Q: The target is a DUF1684 domain-containing protein from Ignavibacteria.

Target sequence: MKIRMCLLFFSLIVISCGKNYTSEEKEYISKIEKHRQKNDDFMKNNPDSPFNFKGKVHFEPLKYYEPDPNFVFKSELYGYNKKDTIVIFGTKGEERKVVRYGYVKLNYKDDELRVNVYEGTSKSGEKYFSIWFTDKTTGEETYGVGRYIDFELNPDKDFIYTIDFNLAYNPYCAYSPDYSCAIPTKEDYIALAIEAGEKNFH

Starting minibinder sequence: DEEEKKLKELLKKYSKEEIVEALKEIYDGWFVSVIEEVIKANPKKSDKERLIIIYRIFKKQGINMPEDLIEKLKKLKK

The predicted pose of the binder on its target:
Amino acid sequence: MKIRMCLLFFSLIVISCGKNYTSEEKEYISKIEKHRQKNDDFMKNNPDSPFNFKGKVHFEPLKYYEPDPNFVFKSELYGYNKKDTIVIFGTKGEERKVVRYGYVKLNYKDDELRVNVYEGTSKSGEKYFSIWFTDKTTGEETYGVGRYIDFELNPDKDFIYTIDFNLAYNPYCAYSPDYSCAIPTKEDYIALAIEAGEKNFH
Amino acid sequence: DEEEKKLKELLKKYSKEEIVEALKEIYDGWFVSVIEEVIKANPKKSDKERLIIIYRIFKKQGINMPEDLIEKLKKLKK
């Protein structure tokens, strides 16, 4: 609490409250900040963004937690013996069929948590992979039906994935009621306060 | 479906605000977030349509929302 409270007051006091980042962590933080600036530029200016695609919506810079290297995890992708096709819902109530493709493991303090990786099919028929999650911040500081992390499947079965919650982002329905977005299932709830990544836009 | 009928009957007896408040007193965390965001995401749908969407999502999670809601609203009569 005290370290996080100091970070929350950072704009008023220029102090590093018990956090000393390595050179590697500082470089990582800079990459996250550059990524966020590029994403703001996309949201503001690209005709395909949720602020422009179906008509102009008022753009404001997206809101984020400060980058925190402690919310970066490493894991293999673990398979299921039988991959389940399940029905999930979009925020507009439509049913979607998705596949629980596998899972990653997060080691946070003394806890090991399992996070599902989903396989979906785009409108063009292409397969894509994603993590859809909720946590203890959901509906408080972060978007009320959860956040996403993109996942790119690697053909090397021994590949070690980086699961980076600083890259967690809001689905487009967070910005516009014209979109319907996958609602993570209750099993996709992570029992942590993940104070990293995108925060509520409104 | 029989559970959807129960929800429709509750909307005749209780206001939208009473039903939403009762739901938020029964459920917490993810469930409350789902209730709120489904309402926001469907501004052009009726209260009945939104409640049915919430019901279907909760049912997939093993929640008997109509019975939970009926029981809660009965207690408010006391």

All structures and binding effects discussed here are predicted by computation, not measured.

What happens when binder Gln61, in helix 4, is mutated to Asn?

A: Gln61 rests against target Lys186 and hydrogen-bonds to its backbone. Predicted affinity is about the same, so the starting design remains the baseline. Asn keeps both interactions, which suggests that a shorter amide can still reach, although binder Trp30 loses contact with target Ile183.

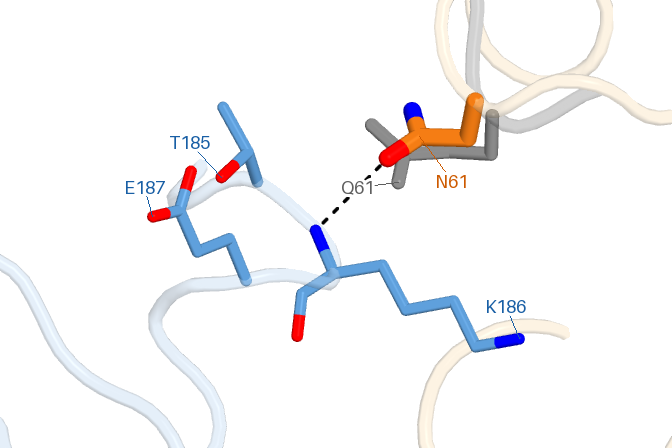
Gln61 to Asn near target Thr185, Lys186 and Glu187, with the old side chain gray, the new one orange and target residues blue. Each close-up shows one of several predicted models, with close polar atoms joined by dashes; the discussion ignores those that don't recur across predictions.

Q: What about its neighbor, Lys60 to Asn?

A: Lys60 lies against target Val87 and Phe89. This candidate is expected to be a stronger binder and becomes the baseline. Asn still touches Phe89 and hydrogen-bonds to the backbone of Val87, so a short amide probably suits this target strand better than a long, charged chain. Elsewhere, binder Glu37 gains a hydrogen bond to target Tyr143, and binder Asn42 meets target Lys92.

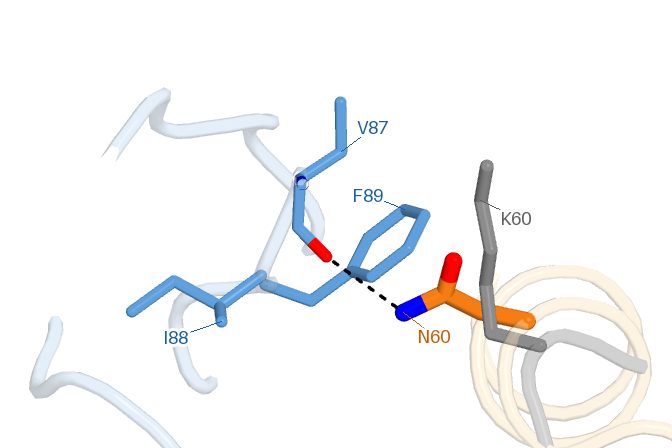
Lys60 to Asn beside target Val87, Ile88 and Phe89.

Q: And Ala41 to His, in the binder's helix 3?

A: Ala41 touches target Thr91, and its backbone hydrogen-bonds to target Lys92. Predicted affinity is essentially unchanged, and Ala stays. His retains those interactions and reaches target Cys173, bonding to its backbone, but the added contact brings no evident benefit.

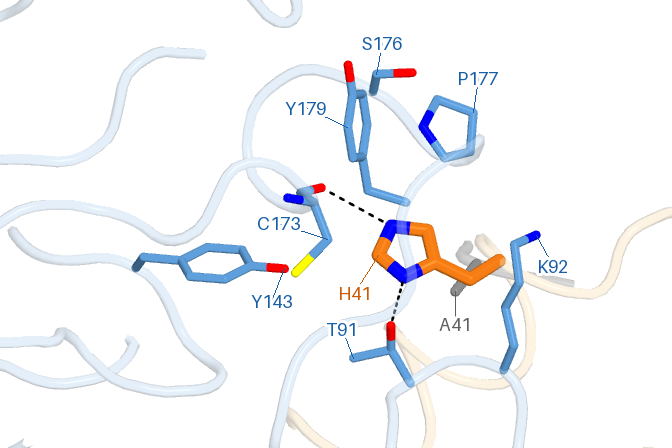
Ala41 to His near target Thr91, Lys92 and Cys173.

Q: What does Ser33 to Gly do in the same helix?

A: Ser33 sits against Gly144 in a target loop. Predicted affinity falls, so the mutation is dropped. Gly only grazes target Gly144 and Val145. Removing the side chain probably loosens the fit, and glycine's flexibility may also destabilize the helix.

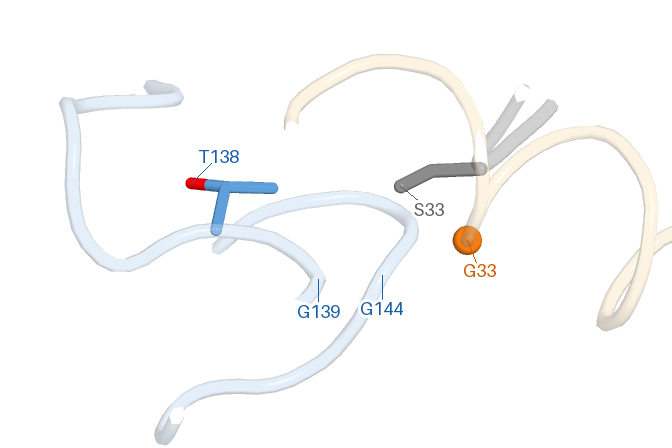
Ser33 to Gly near target Thr138, Gly139 and Gly144.

Q: How does Gln61 to Ser fare?

A: In the baseline, Gln61 contacts target Thr185 and bonds to the backbone of Lys186. The candidate is expected to be a weaker binder and is set aside. Ser hardly reaches either residue, so it seems too short for the bond that Gln and Asn both make. Binder Trp30 also loses target Ile183, and binder Glu37 its bond to target Tyr143.

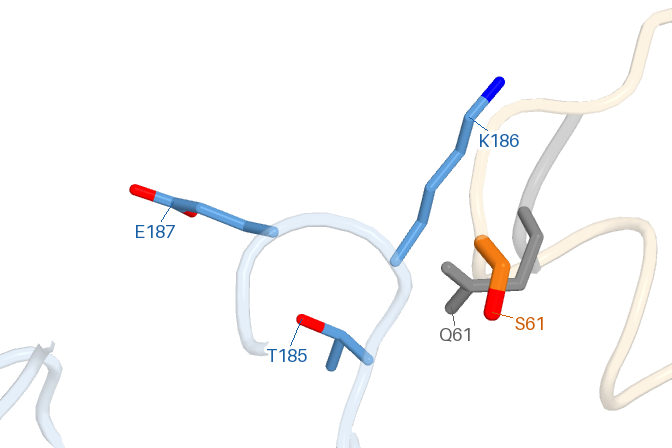
Gln61 to Ser beside target Thr185, Lys186 and Glu187.

Q: What about Ile53 to Gln, in helix 4?

A: Ile53 leans on target Gly93. Predicted affinity falls, and Ile is retained. Gln keeps that contact and bonds to the backbone of target Thr91, but target Lys92 loses its bond to binder Ala41 and its contact with binder Asn42. The new bond may not repay that disturbance.

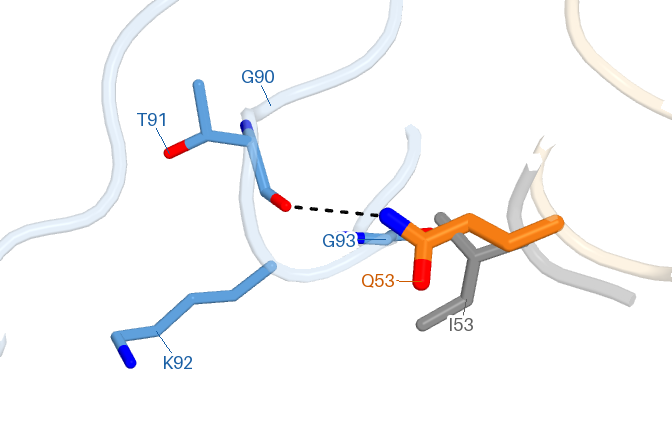
Ile53 to Gln beside target Gly90 through Gly93.

Q: And Ile57 to Leu, a turn along that helix?

A: Ile57 touches target Phe89. The Leu candidate is expected to be a weaker binder, so the baseline holds. Leu reaches both Phe89 and Ile183 on the target, but binder Phe31 loses target Lys186, and binder Glu37 its bond to target Tyr143. The different branching may shift how the helices sit.

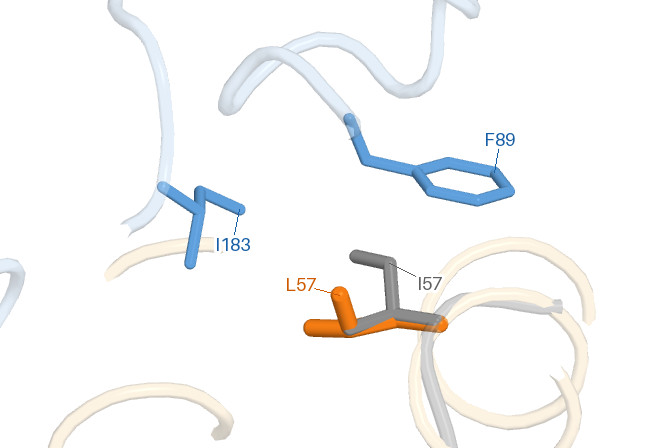
Ile57 to Leu with target Phe89 and Ile183.

Q: What comes of Val34 to Ile, in helix 3?

A: Val34 only brushes target Ile183. Predicted affinity rises, and the baseline now carries Ile34 along with Asn60. The extra carbon brings the side chain against Ile183, plausibly filling a hydrophobic gap. Binder Gln61 also gains hydrogen bonds with target Pro184 and Lys186.

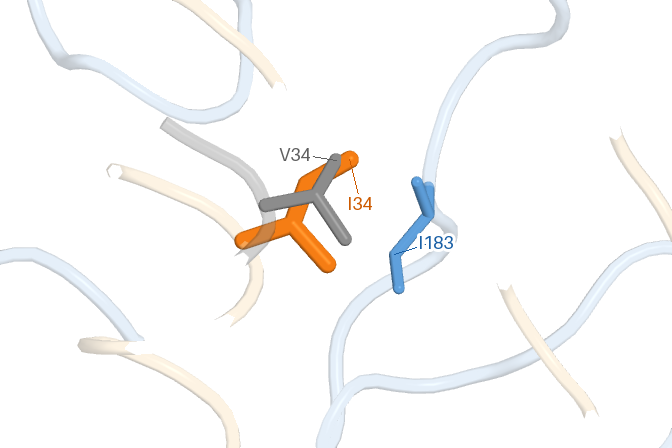
Val34 to Ile beside target Ile183.

Q: How about Ala41 to Leu?

A: Ala41 still touches target Thr91 and bonds through its backbone to Lys92. Predicted affinity falls sharply, so Ala remains. Leu adds contacts with target Cys173 and Pro177, while binder Trp30 loses target Val145 and binder Gln61 its bond to target Pro184. Since His is tolerated on the earlier baseline, size alone is an unlikely cause. Leu's branched, nonpolar shape may fit poorly here.

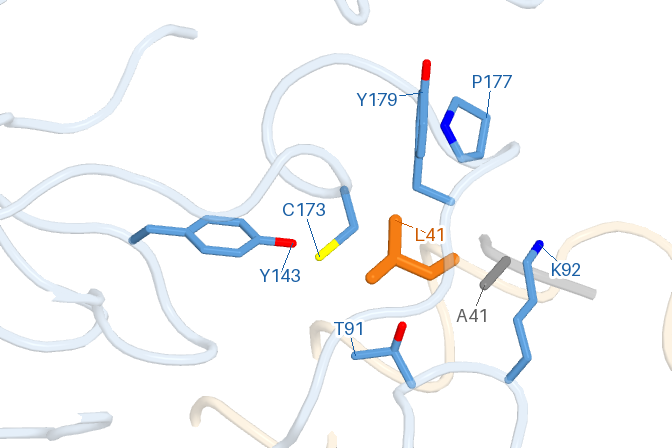
Ala41 to Leu near target Thr91, Lys92, Cys173 and Pro177.

Q: And Ser33 to Thr?

A: Ser33 rests on target Gly144. This candidate is expected to be a much weaker binder and is discarded. Thr touches the same residue, so the contacts do not explain the drop. Its branch next to the backbone may be awkward in a helix so close to the target.

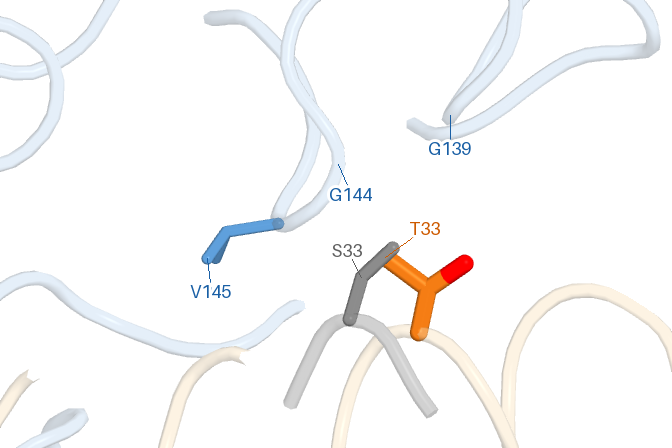
Ser33 to Thr near target Gly139, Gly144 and Val145.

Q: What happens with Trp30 to Thr, also in helix 3?

A: Trp30 spreads across target Thr134, Val145, Pro184, Thr185 and Lys186, and bonds to the Val145 backbone. Predicted affinity falls, so Trp is kept. Thr holds on to Thr134 and finds target Thr138 and Tyr189, but gives up the rest. A small side chain probably cannot replace the broad indole ring.

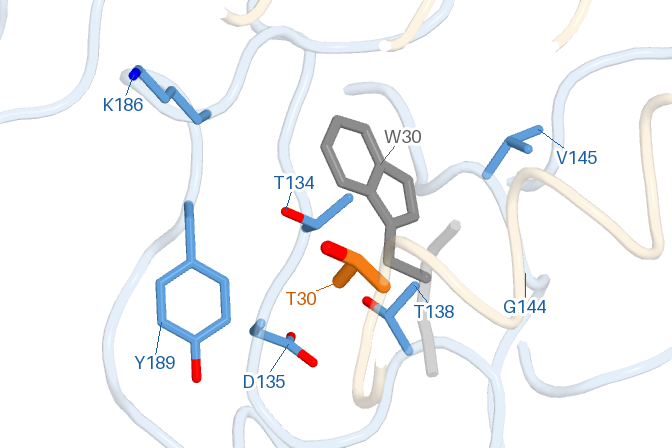
Trp30 to Thr among target Thr134, Thr138, Val145, Lys186 and Tyr189.

Q: What about Asn42 to Tyr, in the loop after helix 3?

A: Asn42 bonds to the backbone of target Thr91 and touches Lys92. Predicted affinity falls steeply, and Asn stays. Tyr contacts both residues and bonds to their backbones, but binder Ala41 loses its hold on both, and binder Lys45 its bond to Lys92. The bulky ring seems to gain its contacts at its neighbors' expense.

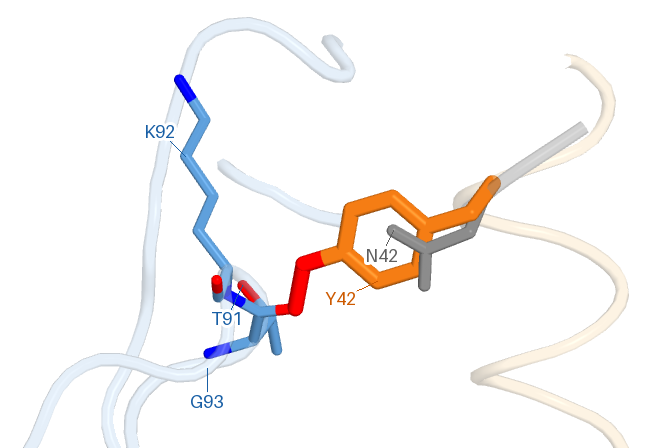
Asn42 to Tyr near target Thr91, Lys92 and Gly93, with the old binder overlaid on the new pose.

Q: And Asn60 to Lys, which restores the starting residue?

A: Asn60 bonds to the backbone of target Val87 and touches Phe89. The candidate is expected to be a far weaker binder, so Asn60 stays. Lys contacts both residues without the hydrogen bond, while binder Trp30 loses target Val145 and binder Glu37 its bond to target Tyr143. This supports the idea that the amide helps seat the wider interface.

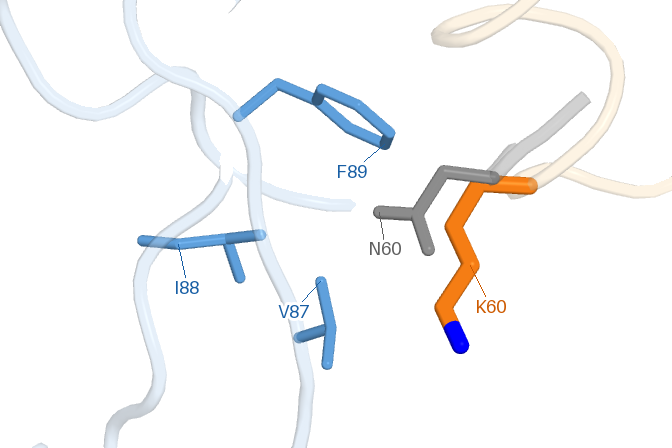
Asn60 to Lys beside target Val87, Ile88 and Phe89.

Q: What does Ile57 to Phe do?

A: In this baseline, Ile57 bridges target Phe89 and Ile183. Predicted affinity falls a long way, and the mutation is dropped. Phe keeps only Ile183, and binder Trp30 trades target Val145 and Pro184 for Tyr189. Together with the Leu result, this suggests that the site needs Ile's shape as well as its hydrophobicity.

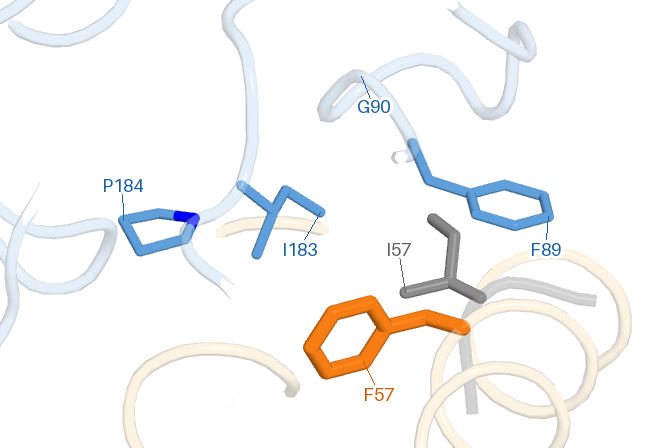
Ile57 to Phe near target Phe89, Gly90, Ile183 and Pro184.

Q: How does Ser33 to Asn turn out?

A: Ser33 again starts against target Gly144. Predicted affinity holds about level, so the baseline keeps Ser. Asn preserves the contact and adds a bond to the Gly144 backbone, perhaps offset by the cost of shedding water. Its tolerance suggests that Thr's problem is branching rather than size.

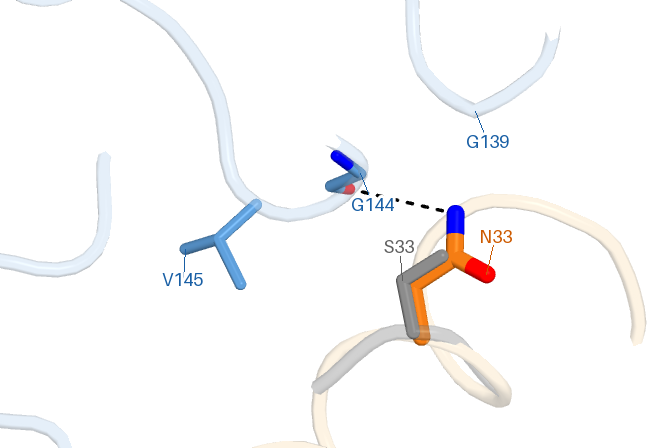
Ser33 to Asn near target Gly139, Gly144 and Val145.

Q: Which design comes out best overall?

A: The one carrying Lys60 to Asn and Val34 to Ile. It is expected to be a much stronger binder than the starting design, and its interface is predicted with confidence.

Final sequence: DEEEKKLKELLKKYSKEEIVEALKEIYDGWFVSIIEEVIKANPKKSDKERLIIIYRIFKNQGINMPEDLIEKLKKLKK

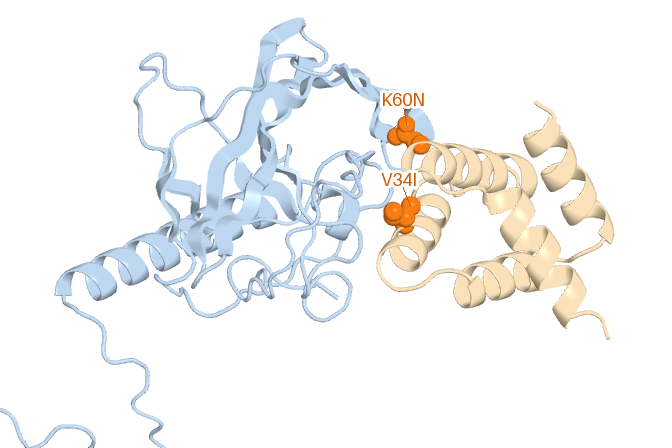
The final complex, with the target pale blue, the binder pale orange and the side chains of binder Ile34 and Asn60 as orange spheres.

Q: What does this target want from a binder?

A: The predictions favor a closely fitted hydrophobic center on helices 3 and 4. Binder Trp30 supplies a broad ring across target Thr134, Val145 and Pro184 through Lys186. Binder Ile34 and Ile57 meet target Ile183, with Ile57 also covering target Phe89, and binder Ile53 rests on target Gly93.

Around that center, they favor amides that bond to the target's backbone: Asn60 to target Val87, Asn42 to target Thr91, and Gln61, or Asn there, to target Lys186. Binder Glu37, Lys45 and Arg56 also make contacts, though no candidate tests them. Ser or Asn suits binder position 33, and Ala or His suits position 41.

The predictions disfavor Thr at 30, Gly or Thr at 33, Leu at 41, Tyr at 42, Gln at 53, Leu or Phe at 57, Lys at 60 and Ser at 61. Several of these add a local contact while disturbing others, so the favored side chains are those that fit their own site and leave the rest of the interface seated.